An arginine stood out from a largely hydrophobic helix near the C-terminus of the target, a signal transduction protein from Nitrospirales. That helix, a second helix and a short loop formed the site for a 63-residue minibinder. All structures and outcomes described here were computed, and none was confirmed by experiment.

Target sequence: MVRVEQLMTRELACVEFTQAVSVAANMMRIRKIGSLLVKRGDELVGIVTESDIVRKVVAFHFPSEFIQVGDIMSSPIVSIDESDSIFEAAGIMQAAHTRHLVVGNESHVFGMLSVRDLLSPVAKDEL

Starting binder sequence: PPPADTADQLRDLMLELPPTDAAFDALKGFLRAYSAAGSREGKNALAREFGARLRELIEEERQ

A model of the two together, with the target as the first chain:
């Protein structure tokens, strides 16, 4: 049984919810990651993704330096335990209509999991 | 072009789909079947079928 902790992204990057989308986009580019945790101070408040930026900012020709991450982020956070199966992860994503989960609990975030990460076992078997 | 229905292609297709019930039903069915498959050939066939299903769903979304 493949568990969430085996596939999750452990390298976490955060932005403050008031930071410009341009800052978030550059961080994604430099770190080669597709999503960021969004914080308000010490509180985790959302997730922002490359898809959010493309669909909510770039497609409308909005200047990314004037749009705040909090305006386009996915909120509230949807979470899963690192010991849960990838089948449970897919079910939670479906129920919440989201492609991304925070892995952890209220006190500690261990990682992030995307729908694309669920296909990592296929990559290992075929590559 | 690269071989069809590779893991990279499947991951890219999943990024194009909105998080609909149909998309996640397909994903869940694939994950269960893939994990239960007993042969490499069976796994490869399931991956090809899943890729085809994802392309159908993307086309339906655009309509």
């Amino acid at each position: 049984m493949v568990r969430v902790e085996q596939l999750m992204t452990r390298e976490l990057a955060c932005v403050e919810f008031t930071q410009a989308v341009s800052v978030a986009a550059n961080m994604m580019r430099i770190r080669k990651i597709g999503s960021l945790l969004v914080k308000r101070g010490d509180e985790l408040v959302g997730i922002v993704t490359e898809s959010d930026i493309v669909r909510k900012v770039v497609a409308f020709h909005f200047p990314s330096e004037f749009i705040q991450v909090g305006d386009i982020m996915s909120s509230p956070i949807v979470s899963i335990d690192e010991s849960d199966s990838i089948f449970e992860a897919a079910g939670i994503m479906q129920a919440a209509h989201t492609r991304h989960l925070v892995v952890g609990n209220e006190s500690h975030v261990f990682g992030m999991l995307s729908v694309r990460d669920l296909l990592s076992p296929v990559a290992k078997d075929e590559l | 072009p690269p071989p069809a229905d590779t893991a990279d292609q499947l991951r890219d297709l999943m990024l194009e789909l909105p998080p609909t019930d149909a998309a996640f039903d397909a994903l869940k069915g694939f994950l269960r079947a893939y994990s239960a498959a007993g042969s490499r050939e069976g796994k490869n066939a399931l991956a090809r079928e899943f890729g085809a299903r994802l392309r159908e769903l993307i086309e339906e979304e655009r309509q």

Each trial edited the best binder so far, called the reference, and was judged against it.

The first trial made the edit R11D in the binder's first helix, where R11 lay against target L119 and close to the like charge of target R116. The predicted effect on this binder was a large rise in affinity. D11 formed a salt bridge with target R116, and relief of the repulsion between two arginines probably contributed to the gain. The variant became the reference.

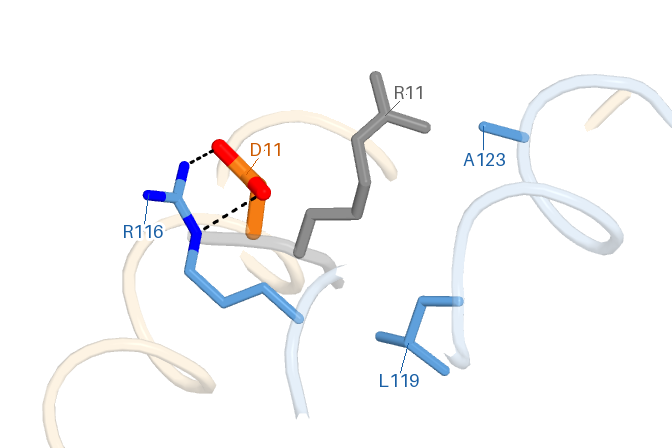
R11D with target R116, L119 and A123, showing the old side chain in gray, the new one in orange and target residues in blue. Each close-up shows one of several predicted models, with close polar atoms joined by dashes; only those that persist from model to model count as bonds in the text.

The second trial, D5P, replaced a loop residue ahead of the first helix that had no lasting contact with the target. Grafting it onto the reference improved the modelled grip. P5 only grazed target V122, but nearby contacts shifted: binder D8 took over the salt bridge to target R116 from D11, and binder A7 and L10 met target L119 and V122, respectively. Proline may have acted indirectly, by stiffening the entry to the helix. D5P was carried forward with R11D.

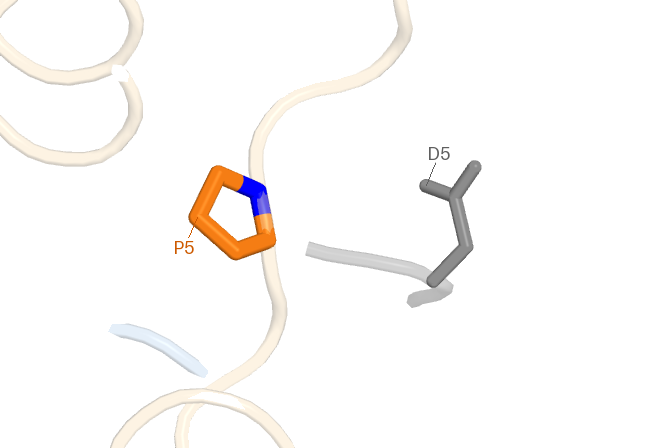
D5P, with the old binder laid onto the new pose and no target residue near enough to be drawn.

The third trial, R32V, shortened a side chain of the second helix that rested on target F87. The sequence containing it was predicted to bind about as tightly as the reference, which was retained. Valine met the same ring, suggesting that this contact needed some nonpolar surface and no particular charge.

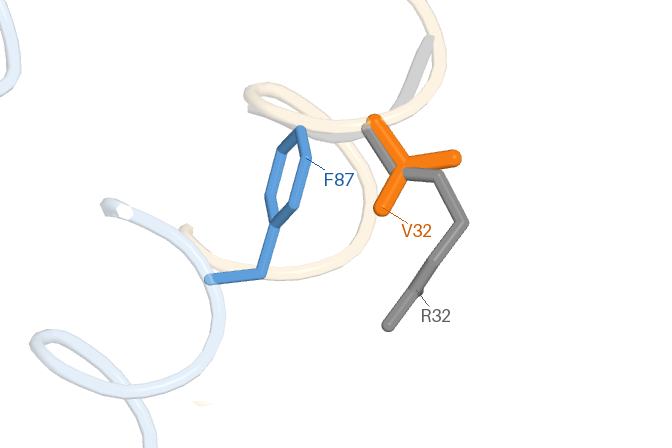
R32V beside target F87.

The fourth trial combined L17R, R32K and Y34F. Binder L17 made a backbone hydrogen bond to target R99, while R32 and Y34 lay against target F87 and V122, respectively. For these edits, the model expected binding to fall sharply, and they were set aside. K32 kept its partner and F34 touched target P121 and V122, but R17 held no stable contact. A positive charge brought near target R99 may have cost the hydrogen bond, although no edit was isolated.

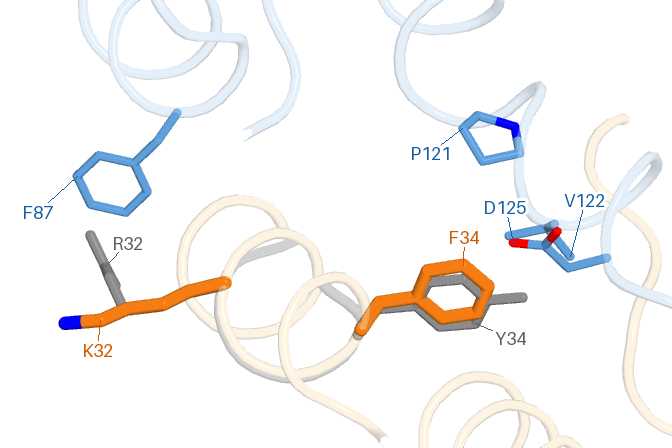
Y34F and R32K with target F87, P121, V122 and D125.

The fifth trial, N44D, altered a residue of the third helix that made no persistent contact with the target. After the edit, the computed affinity was about the same, and the reference stood. Aspartate was equally unengaged, which probably explained why the added charge mattered little.

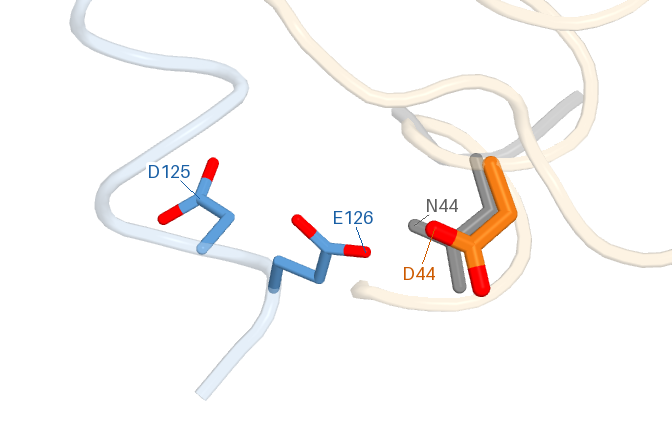
N44D with target D125 and E126.

The sixth trial joined D11T, D21L and L31D. In the reference, D11 touched target R116, D21 hydrogen-bonded to target Q94, and L31 sat against target F87 and L118. The prediction was that these edits would render the binder far less potent at binding, so none was kept. T11 and L21 still touched their partners, but the hydrogen bonds from binder D21 and D25 to target Q94 disappeared, and D31 contacted target I86 instead. A carboxylate in a hydrophobic patch and the lost polar bonds were both plausible causes.

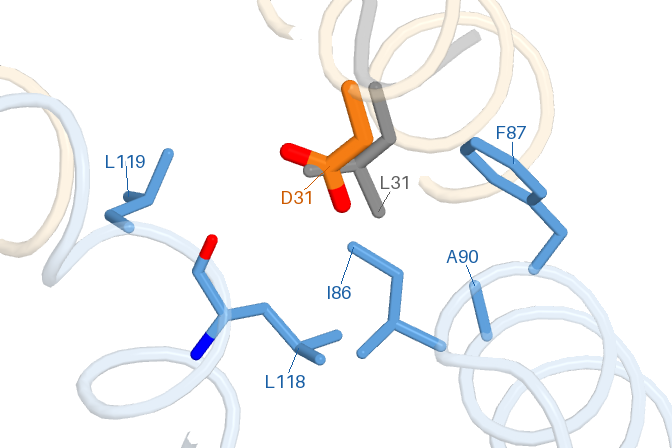
L31D with target I86, F87, A90, L118 and L119.

The seventh trial, L15D, changed a first-helix residue that leaned on target R99 and made a backbone hydrogen bond to target R55. What this did to the binder, as modelled, was to leave its affinity essentially unchanged. D15 kept the hydrogen bond and gained a salt bridge with target R55, perhaps offsetting the lost leucine contact. The edit was not adopted.

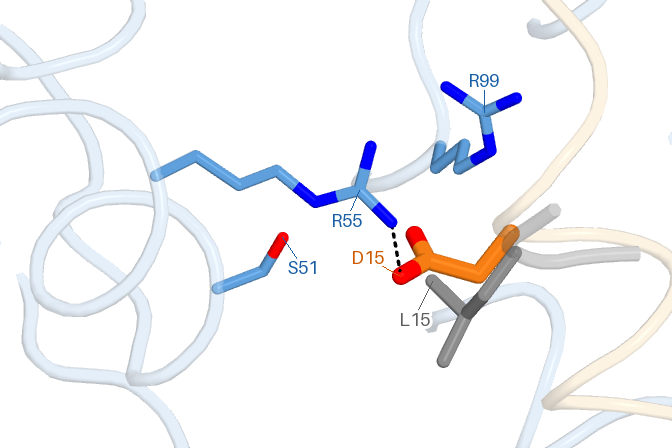
L15D with target S51, R55 and R99.

The eighth trial, A23F, enlarged a second-helix alanine that had no regular partner on the target. Added to the reference, it left the predicted grip much as it was, and the reference stayed. F23 reached target V115, but binder D21 lost its backbone hydrogen bond to target Q94 and the first helix exchanged several contacts, so gains and losses may have cancelled.

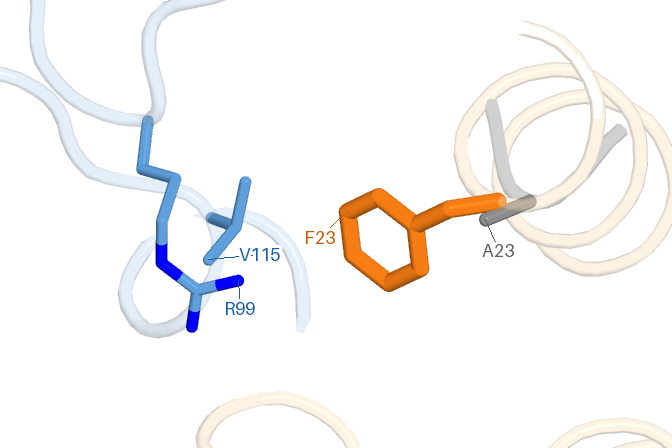
A23F with target R99 and V115.

The ninth trial, F24T, removed the neighbouring ring, which nestled among target M93, Q94 and V115. The sequence carrying threonine was computed to bind far more loosely and was rejected. T24 touched only target Q94, and binder L17 lost its backbone hydrogen bond to target R99. A small polar side chain apparently could not cover the hydrophobic surface that phenylalanine had spanned.

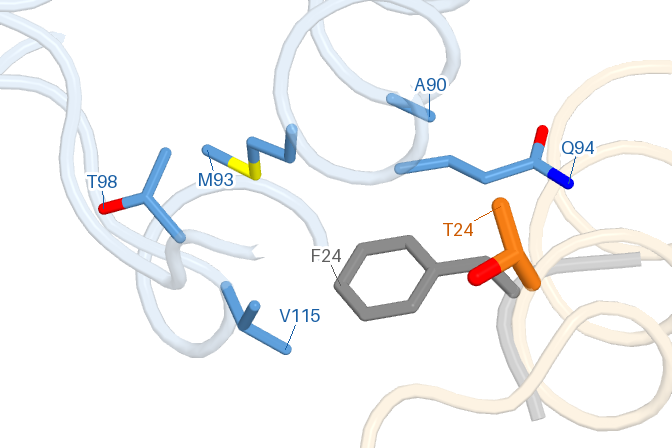
F24T with target A90, M93, Q94, T98 and V115.

The tenth trial brought together P18W, F24N and L31A. Binder P18 only brushed target R99, F24 contacted target M93, Q94 and V115, and L31 contacted target F87 and L118. For this combination, the model expected a steep fall in binding, and the reference was kept. W18 spread over target M93, Q94, R99 and V115 and hydrogen-bonded to the backbone of target T98. However, N24 retained only target Q94, A31 scarcely reached the target, and binder M14 and L17 lost their backbone bonds to target R99. The tryptophan seemingly could not make up for two diminished hydrophobic side chains, and may itself have disturbed the loop.

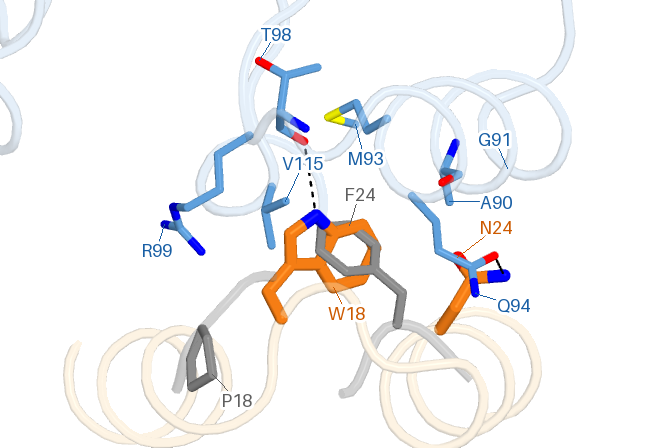
F24N and P18W with target A90, G91, M93, Q94, T98, R99 and V115.

The eleventh trial, F24Q, put glutamine in place of the ring lying on target M93, Q94 and V115. After this edit, the predicted affinity was far lower, and the variant was dropped. The binder could not be placed reliably, so no new contacts could be read. The result agreed with F24T and suggested that a longer polar side chain was no substitute for the ring either.

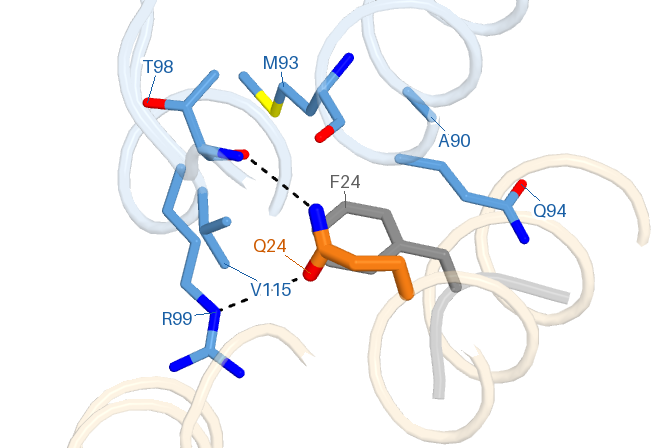
F24Q with target A90, M93, Q94, T98, R99 and V115.

The twelfth trial comprised D11Y, F30L and R32I. Binder D11 touched target R116, F30 covered target L119 and V122, and R32 met target F87. Together the edits were expected to make the binder much less potent at binding than the reference, and they were discarded. No trustworthy arrangement of the complex emerged, so contacts did not explain the loss. Since valine had been tolerated at binder position 32, the added bulk at 11 or the missing ring at 30 seemed the likelier cause.

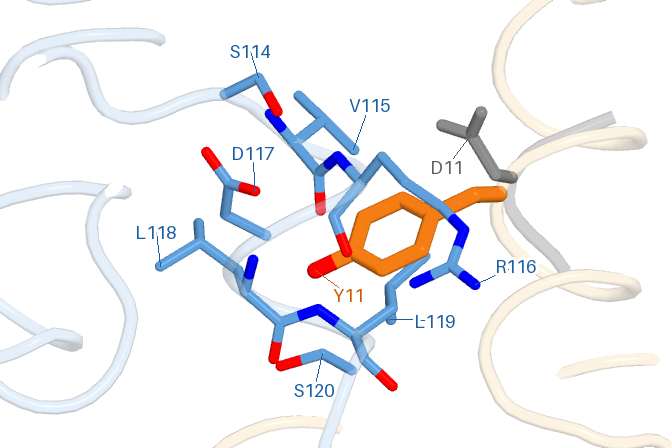
D11Y, with the variant laid onto the earlier design's pose, among target S114, V115, R116, D117, L118, L119 and S120.

The thirteenth trial combined D11R, L15D and A23F. In the reference, D11 touched target R116, L15 engaged target R55 and R99, and A23 had no stable partner. The computed effect on the binder was a rise in affinity, and all three edits entered the reference. R11 again lay near the like charge of target R116, but it hydrogen-bonded to that residue's backbone and to target S120, and rested on target L119. D15 formed salt bridges with target R99 and R116, while F23 met target V115.

Neither L15D nor A23F had helped alone, and arginine at binder position 11 had earlier ranked far below aspartate, so the benefit appeared to depend on context. One reading was that D15 offset the local positive charge enough for the long arginine to make useful contacts, although the share of each edit was not resolved.

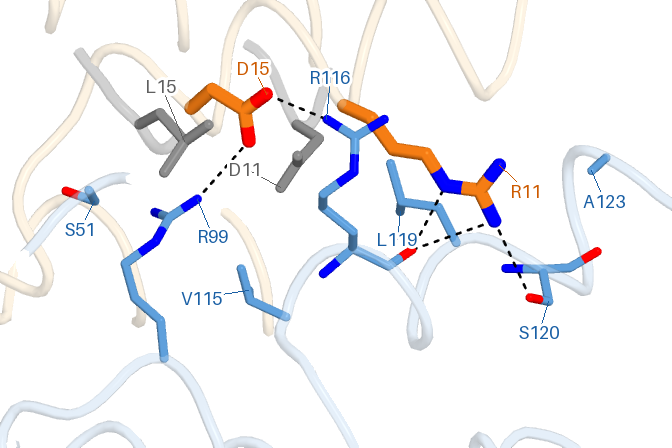
D11R and L15D with target S51, R99, V115, R116, L119, S120 and A123.

The fourteenth trial, K43N, replaced a third-helix lysine that formed a salt bridge with target D125. Grafting it onto the reference loosened the predicted grip, and it was not retained. N43 made only glancing contact with target D125 and L127, and a salt bridge between binder D12 and target R116 also vanished. The shorter, neutral amide presumably lacked the reach and charge to hold the target's aspartate.

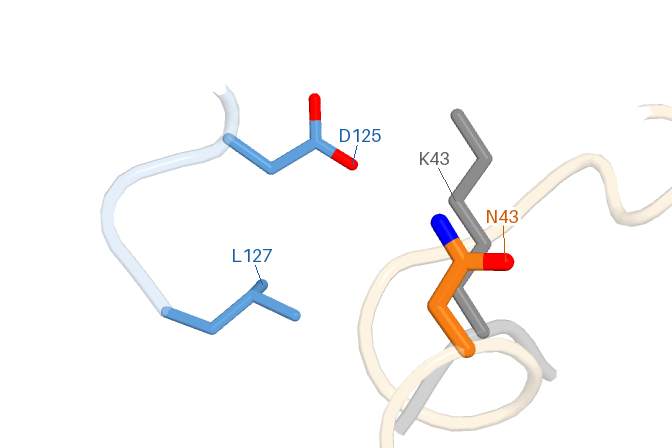
K43N with target D125 and L127.

The fifteenth trial made the edits L10F, D15A and L31A. Binder L10 lay on target L119, D15 paired with target R99 and R116, and L31 sat against target F87 and L118. The resulting sequence was modelled as binding far more loosely, leaving the reference in place. Its position on the target was too uncertain to assign contacts. Crowding at binder position 10, lost charge at 15 and lost hydrophobic surface at 31 could each have contributed.

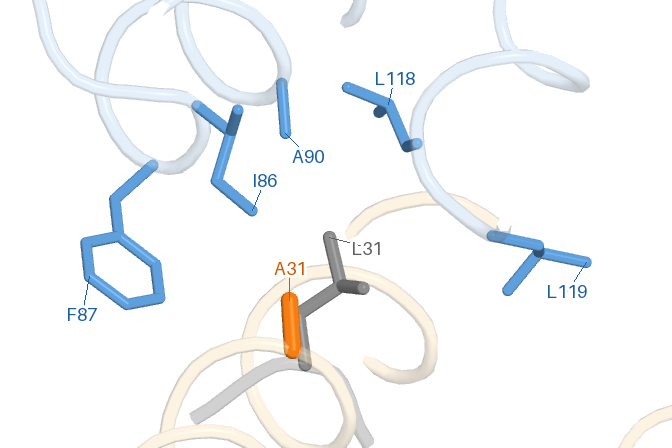
L31A with target I86, F87, A90, L118 and L119.

The sixteenth trial, D15W, exchanged the aspartate that bridged target R99 and R116 for a large aromatic residue. For this edit, the model expected binding to hold roughly level, and the reference was unchanged. W15 lay against target V54 and R55, with a backbone hydrogen bond to the latter, while binder D12 lost its salt bridge to target R116. The new packing may have compensated for the lost charge pairs, which implied that binder R11 did not strictly require an acid at position 15.

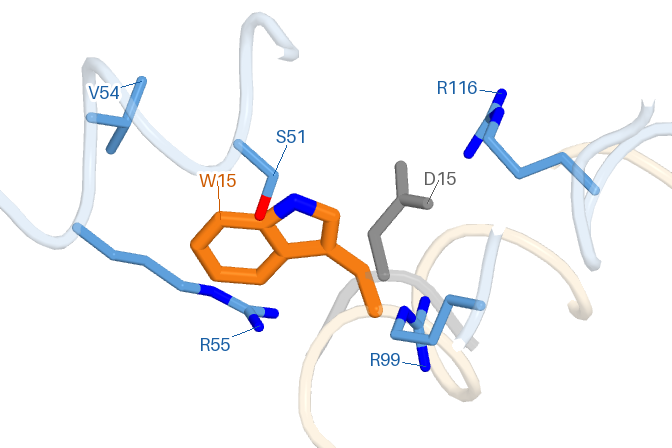
D15W with target S51, V54, R55, R99 and R116.

The best design overall came from the thirteenth trial. It differed from the start by D5P, L15D and A23F, position 11 having returned to arginine. Its predicted binding was far stronger than that of the start, and its interface was modelled with confidence.

Final binder sequence: PPPAPTADQLRDLMDELPPTDAFFDALKGFLRAYSAAGSREGKNALAREFGARLRELIEEERQ

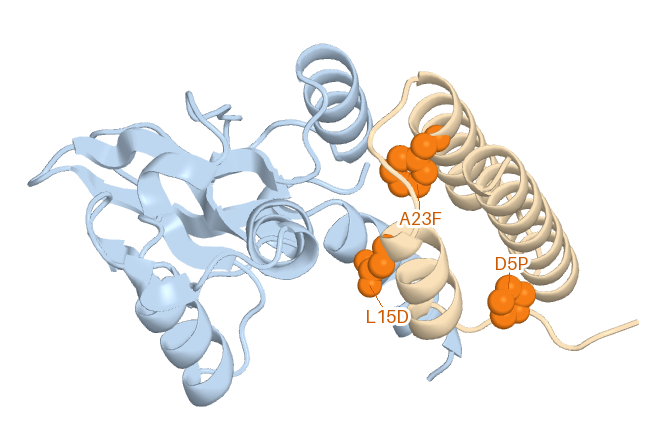
The whole final complex, with the target in pale blue, the binder in pale orange and the side chains that differ from the start as orange spheres.

Taken together, the predictions favoured a binder with large hydrophobic side chains along its second helix. The clearest case was F24, against target M93 and Q94, where every polar replacement tried was strongly disfavoured. Binder L31, against target F87 and L118, and F30, against target L119 and V122, also appeared to need their bulk, although they were changed only alongside other edits. Around this core, the favoured design held target D125 with a lysine at binder position 43, target Q94 with hydrogen bonds from binder D21, D25 and K28, and target R99 with backbone bonds from binder M14 and L17. Proline was preferred to aspartate at binder position 5, whereas positions 15, 23, 32 and 44 tolerated the single edits tried.

Near target R116, the predictions favoured either an acid at binder position 11 or an arginine there with suitable company, such as aspartate or tryptophan at 15 together with phenylalanine at 23. They argued against polar residues at binder position 24 and against losing the lysine at 43, and, less directly, against a small or charged residue at 31 and uncompensated positive charge facing target R99 and R116.